A patch of methionines, prolines and branched aliphatic residues beside a β-strand poses a double chemical problem: a binder has to cover greasy surface without leaving backbone amides and carbonyls buried and unpaired. The site here was such a patch, on the mono-oxygenase ydhR from Aquimarina, and the binder was a nanobody. All structures and binding outcomes below were computed, and none came from an assay.

Target sequence: MQGERTIVHLKFQSTLTELELKKIVENRKEKVREIKGLFSFYCHYNDETKTLGATYIFENIDLARAYIGNFMINGLGPKYGIIPMTLKIDMAQIKKEFQF

Starting nanobody: QVQLQESGGGLVQAGGSLRLSCAASGSTSNVIAYGWYRQAPGKEREFVAGIWISGNTVYADSVKGRFTISRDNDTVYLQMNSLKPEDTAVYYCAANAVNRGTGSVDEQYWGQGTQVTVSS

Here is the predicted structure of the unmutated complex.
Amino acid sequence: MQGERTIVHLKFQSTLTELELKKIVENRKEKVREIKGLFSFYCHYNDETKTLGATYIFENIDLARAYIGNFMINGLGPKYGIIPMTLKIDMAQIKKEFQF
Amino acid sequence: QVQLQESGGGLVQAGGSLRLSCAASGSTSNVIAYGWYRQAPGKEREFVAGIWISGNTVYADSVKGRFTISRDNDTVYLQMNSLKPEDTAVYYCAANAVNRGTGSVDEQYWGQGTQVTVSS
Repeated sequence: MQGERTIVHLKFQSTLTELELKKIVENRKEKVREIKGLFSFYCHYNDETKTLGATYIFENIDLARAYIGNFMINGLGPKYGIIPMTLKIDMAQIKKEFQF
Repeated sequence: QVQLQESGGGLVQAGGSLRLSCAASGSTSNVIAYGWYRQAPGKEREFVAGIWISGNTVYADSVKGRFTISRDNDTVYLQMNSLKPEDTAVYYCAANAVNRGTGSVDEQYWGQGTQVTVSS
């Protein structure tokens, strides 16, 4: 299996407040360090759409899929109060990368 | 592809109860969550309740303590108790699904809706 790095974009709206979500993310800091194959993690918030999200860079697509399966099936998503129909997850392999 | 068919709507007096059902068919193994939304005349569609395949539930504040979402295999229910005139709306069943080929979560399916009318 080719080990091309994989980007995961995750977006959602929540029943929780912004303050509650920030605390949950901070409390998960050490758990994020333990995610297998994770190179980078970015939390983001769109103030106009009230949409929260995260961007991940994984070592390969298999590790990304394993994490997303855990997120959806093992209850990680519900801890953020995610409104189910607002959840979008996009996954793509990185084909080119430039550093400046 | 997932098809959703709601049933159980109708006319009920304020303070009464009603149970909605949503039968899912097709590629239901791809579904990660089901939800109920509602739309009253002249208003935008709003979230009511959701249930993840894990069993976890999420509710809008306006229905907490009165409504219960549940799932039995490919049938999703919404038990509505202590109904109020402001609950009058068309109720839609919805499903969010994974694309197993790509791993992305970007597929959404909606039923045609069922009318709930709560009289004073």

Numbering runs sequentially along each chain, not by an antibody scheme, and residues are the nanobody's unless marked as the target's. Each step modified the incumbent, the best design so far, and was carried forward only if predicted affinity rose. Substitutions always came in groups, so the explanations are inferences.

Step 1 combined Val58Tyr, Gly101Lys, Ser104Val and Tyr109Arg, and predicted affinity fell. In CDR3, Ser104 had hydrogen-bonded to target Asp90 and the backbone of target Met91. Valine has no hydroxyl and lost those bonds, which was the likeliest cost. Tyr58 in CDR2 reached target Pro84, but framework Phe47 lost it, and both new cations stayed peripheral.

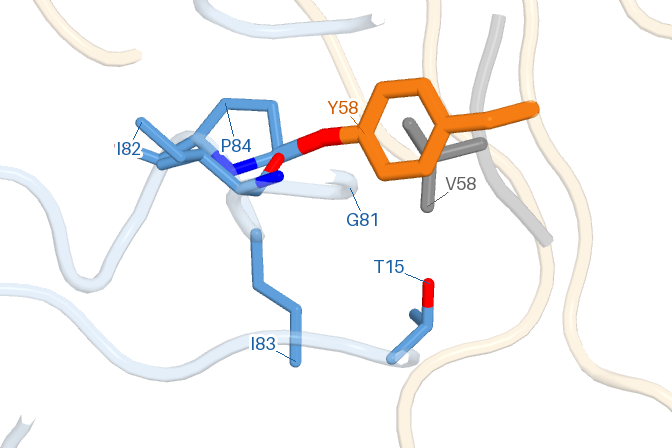
Val58Tyr, with the old side chain in gray, the new in orange, and target residues including Thr15 and Pro84 in blue. These views use one predicted model apiece and draw its polar contacts as dashes; the text counts only contacts that most of the models share.

Step 2 tried Gly50Val, Gly101His, Ser104Thr and Gln108Phe. Predicted affinity fell sharply. No reliable binding geometry emerged, so contacts could not explain why, although phenylalanine cannot reproduce the side-chain hydrogen bond from Gln108 to the backbone of target Met85.

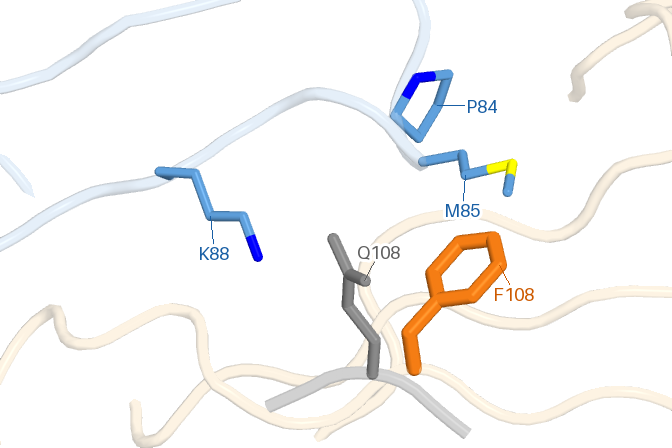
Gln108Phe, shown with target Pro84, Met85 and Lys88.

With Ile32Phe, Thr102Ser and Asp106Asn in step 3, predicted affinity rose. Phe32 in CDR1 kept isoleucine's contact with target Met72 and extended to target Leu87. Asp106 had only grazed target Lys88, whereas Asn106 hydrogen-bonded to the target backbone at Leu87 and Ile89, plausibly because an amide can donate to a carbonyl and a carboxylate cannot. Ser102 made no lasting contact. This design became the incumbent.

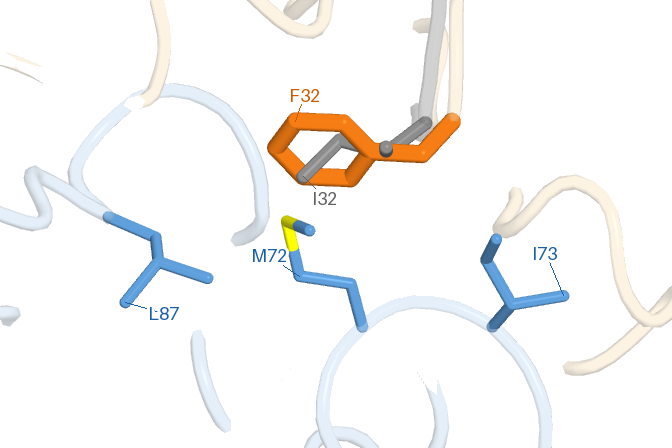
Ile32Phe beside target Met72, Ile73 and Leu87.

Step 4 brought Phe32Ile, Gly103Leu and Asn106Asp, and predicted affinity dropped. Leu103 exchanged glycine's backbone bond to target Met91 for packing against target Arg65 and Met91. The reversions probably mattered more: Ile32 hardly reached the surface, Asp106 gave up the backbone bonds, and Asn96 lost its own to target Pro84 and Leu87.

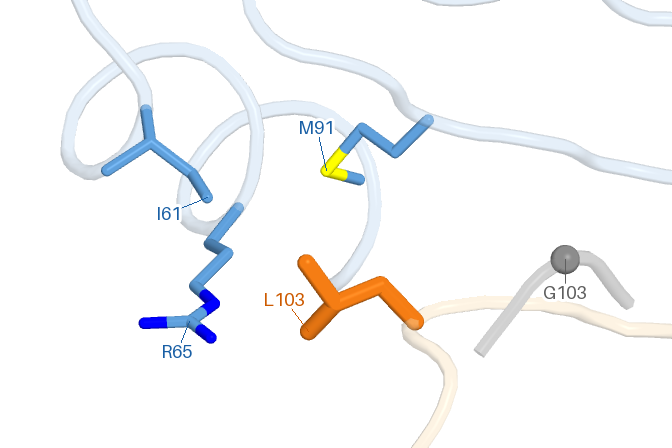
Gly103Leu near target Ile61, Arg65 and Met91, with the old binder overlaid on the new pose.

Phe32Leu, Gly50Trp and Asn96Tyr, in step 5, produced a steep fall in predicted affinity. Both new aromatics found hydrophobic contacts around target Pro84, but Tyr96 lacked asparagine's backbone bonds, and Leu32 and Trp52 no longer met target Leu87. Extra bulk was apparently a poor trade for those interactions.

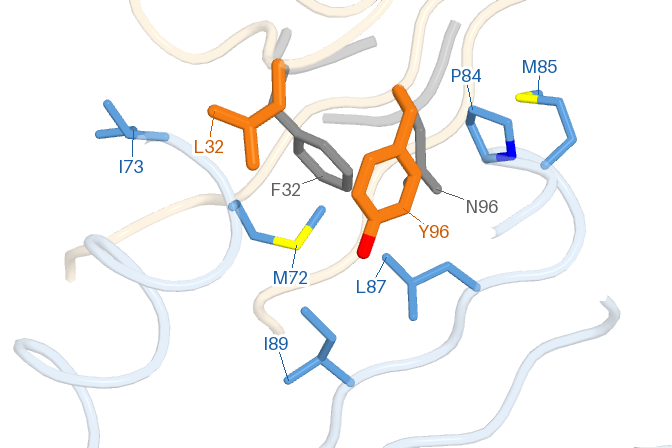
Asn96Tyr and Phe32Leu with target Met72, Pro84, Met85 and Leu87.

Step 6 introduced Tyr34Phe, Ile53Thr, Val58Glu and Gln108Val; predicted affinity rose, and all were kept. Val58 had rested against target Thr15 and Pro84. Glu58 instead hydrogen-bonded to target Thr15 and touched target Gly81, suggesting that an acceptor suited this threonine. Val108 retained target Met85 but shed glutamine's other contacts, Thr53 lost target Ile73, and Phe34 remained marginal.

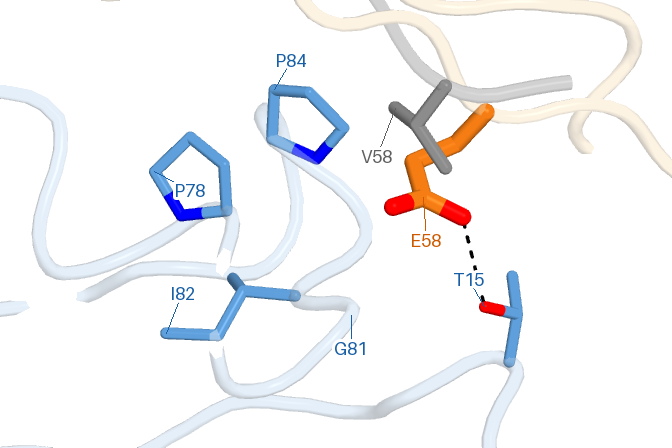
Val58Glu next to target Thr15, Gly81 and Pro84.

In step 7, Ala33Asp, Glu58Tyr and Val105Ala sent predicted affinity far down. Asp33 set a charge against nonpolar target Pro84, presumably at a desolvation cost. Tyr58 lost the bond to target Thr15. Ala105 preserved the backbone pairing with target Ile89 but lacked valine's reach to target Asp90 and Met91.

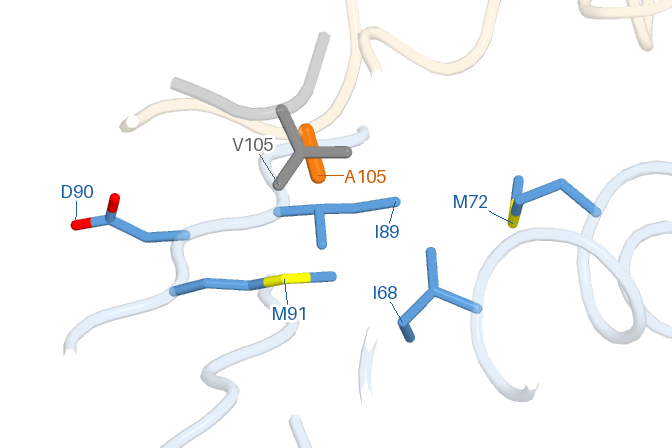
Val105Ala alongside target Ile89, Asp90 and Met91.

Step 8 consisted of Phe32Tyr, Glu58Phe, Tyr59Phe and Ser104Pro. Predicted affinity fell, and the nanobody shifted on the target. Neither Phe58 nor Pro104 has a polar side chain, and the respective bonds to target Thr15 and Asp90 disappeared. Tyr32 held target Met72 but not Leu87.

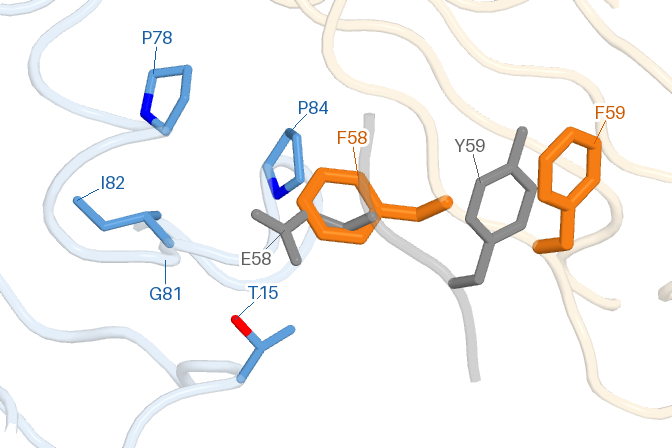
Glu58Phe and Tyr59Phe near target Thr15, Gly81 and Pro84.

After Ala33Lys, Trp52Tyr, Glu58Leu and Ser104Asp in step 9, predicted affinity plunged. The complex was too uncertain to read contacts from. Possible causes included shrinking Trp52, which had spanned target Gly77, Pro78, Ile82, Pro84 and Leu87, and placing Asp104 beside the like charge of target Asp90.

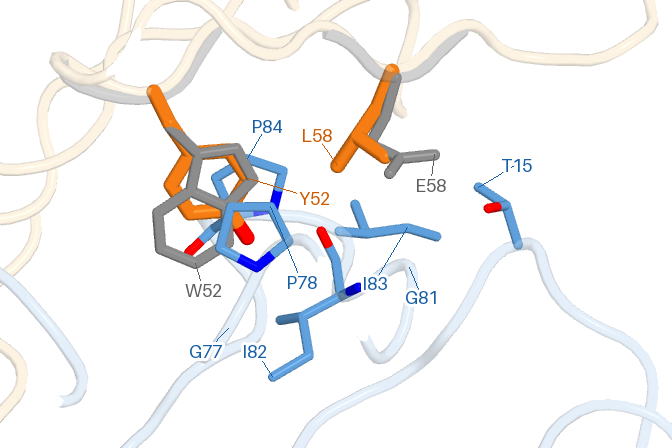
Trp52Tyr and Glu58Leu, overlaid on the earlier design's pose, with target Thr15, Pro78, Ile82 and Pro84.

Step 10 made Thr53Ile, Ser54Asp, Asn56Ser and Gly103Met, and predicted affinity went up, giving a new incumbent. Gly103 had by then no persistent contact. Met103 lay against target Ile61, Met91 and Gln93 and paired backbones with target Met91, so its long, flexible chain seemed to fit there. Val105 also gained target Ile68, and the Gly101 backbone bonded to target Arg65. The CDR2 substitutions left their own contacts unchanged.

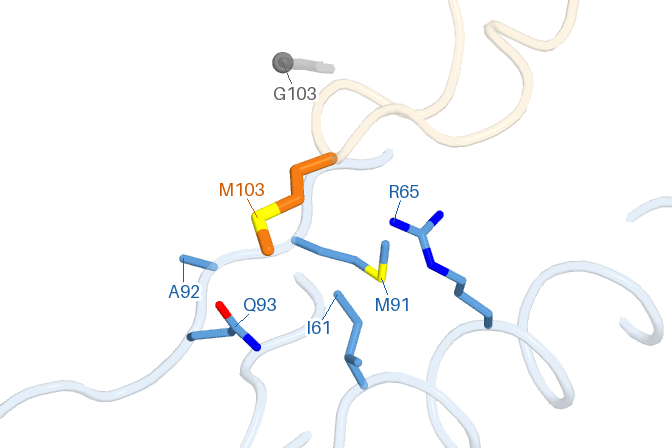
Gly103Met among target Ile61, Met91 and Gln93, with the old binder overlaid on the new pose.

Phe32Leu, Phe34Leu and Gly50Thr lowered predicted affinity in step 11. Leu32 again missed target Leu87. Thr50 pressed against target Pro84 and may have displaced its neighbours, since Phe47 lost that proline, Trp52 lost target Leu87, and Glu58 lost its bond to target Thr15. New contacts from Tyr37 and Trp110 did not compensate.

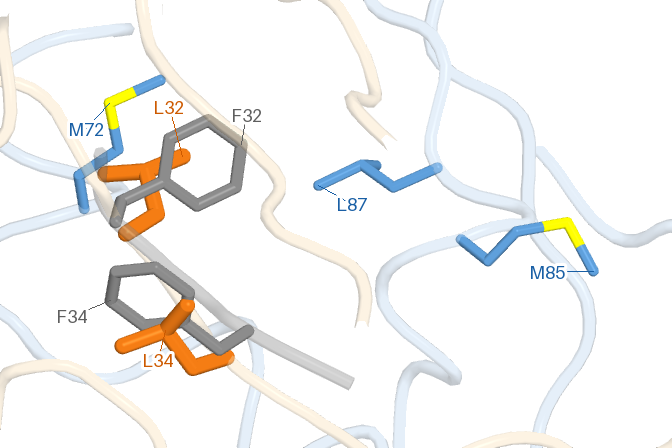
Phe32Leu and Phe34Leu with target Met72, Met85 and Leu87.

Step 12 tested Phe32Leu, Asn96Pro, Ser104Thr and Val105Ser, with a large fall in predicted affinity. Proline could not donate Asn96's hydrogen bonds. Small, polar Ser105 lost valine's packing with target Ile68, Ile89 and Met91, along with the backbone pairing. Thr104 picked up target Met91, but Met103 let go of it.

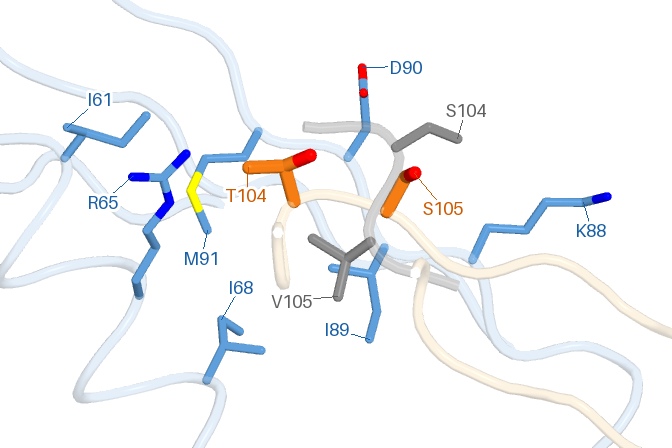
Val105Ser and Ser104Thr beside target Ile68 and Lys88 through Met91.

For Ala94Met, Asn96Met, Ser102Gln and Asn106Ile in step 13, predicted affinity fell heavily. Met96 touched target Pro84 and Met85, and Ile106 touched target Met72, Leu87 and Ile89, but the hydrogen bonds of both asparagines were gone. Hydrophobic as the surroundings were, the target backbone seemingly still needed polar partners.

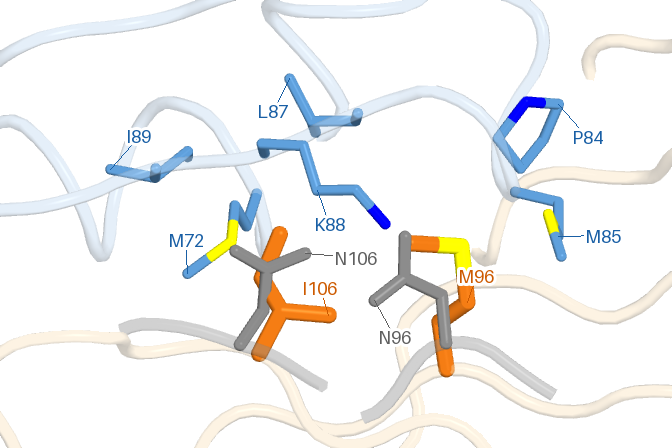
Asn106Ile and Asn96Met with target Met72, Pro84, Leu87 and Ile89.

Step 14 combined Phe32Leu, Val98Leu, Met103Asp and Asn106Pro. The drop in predicted affinity was severe. Charged Asp103 abandoned the patch that methionine had covered, and Leu98 lost valine's contact with target Met72. Pro106 touched target Ile89 without hydrogen bonding, and Asn96 also lost its backbone bonds.

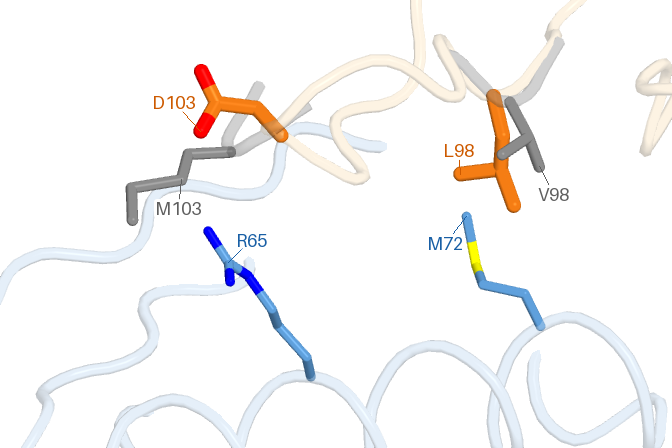
Met103Asp and Val98Leu near target Arg65 and Met72, with the old binder overlaid on the new pose.

Ala33Leu, Phe34Gln, Gly35Ser and Ser104Arg made up step 15, and predicted affinity fell a long way. Arg104 replaced serine's hydrogen bonds to target Lys88 and Asp90 with a salt bridge to the latter. However, Trp52 lost target Pro84 and Leu87, and Phe47 lost target Ile83, perhaps because the larger Leu33 crowded the proline.

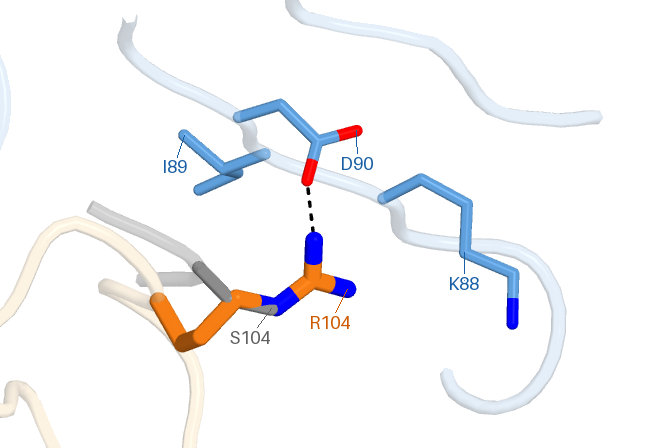
Ser104Arg with target Lys88, Ile89 and Asp90.

In step 16, Ala95Tyr, Met103Phe and Asn106Trp cut predicted affinity sharply. Rigid Phe103 only brushed the target strand. Trp106 covered target Met72, Leu87 and Ile89, but the backbone bonds from positions 106 and 96 vanished, again suggesting that added packing could not replace them.

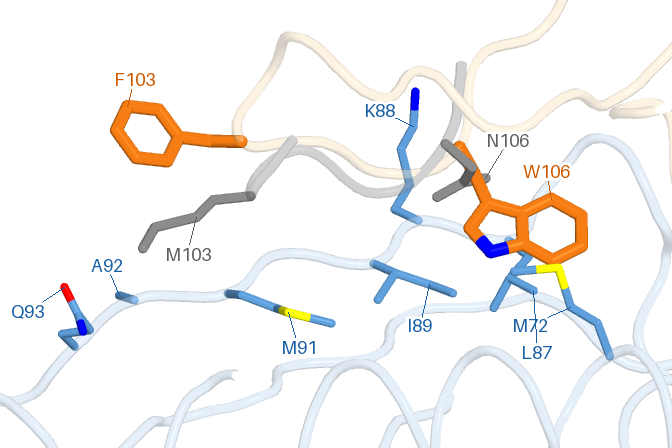
Met103Phe and Asn106Trp with target Met72, Leu87, Ile89 and Met91.

The best design overall came from step 10, with predicted affinity far above the start and a confidently modelled interface. It carried Ile32Phe, Tyr34Phe, Ser54Asp, Asn56Ser, Val58Glu, Thr102Ser, Gly103Met, Asp106Asn and Gln108Val.

Final sequence: QVQLQESGGGLVQAGGSLRLSCAASGSTSNVFAFGWYRQAPGKEREFVAGIWIDGSTEYADSVKGRFTISRDNDTVYLQMNSLKPEDTAVYYCAANAVNRGSMSVNEVYWGQGTQVTVSS

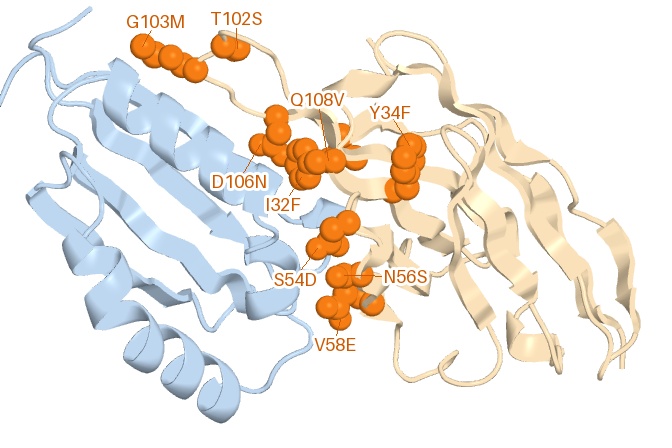
The whole final complex, with the target pale blue, the nanobody pale orange, and side chains differing from the start as orange spheres.

The predictions favored a CDR3 that paired with the target's strand and satisfied its backbone: asparagines at 96 and 106 for hydrogen bonds, Met103 and Val105 for hydrophobic cover, and a small hydroxyl at 104 facing target Asp90. They also favored Phe32 across target Met72 and Leu87, the broad Trp52 ring over target Pro78 and Pro84, and an acceptor such as Glu58 at target Thr15. Tyr37, Ala94 and Val108 surrounded target Met85, with Phe47 against target Ile83 and Pro84.

Though no substitution was tested alone, the predictions argued against hydrophobic replacements for either asparagine, bulk or charge at 33, anything larger than glycine at 50, and short polar residues at 103 or 105.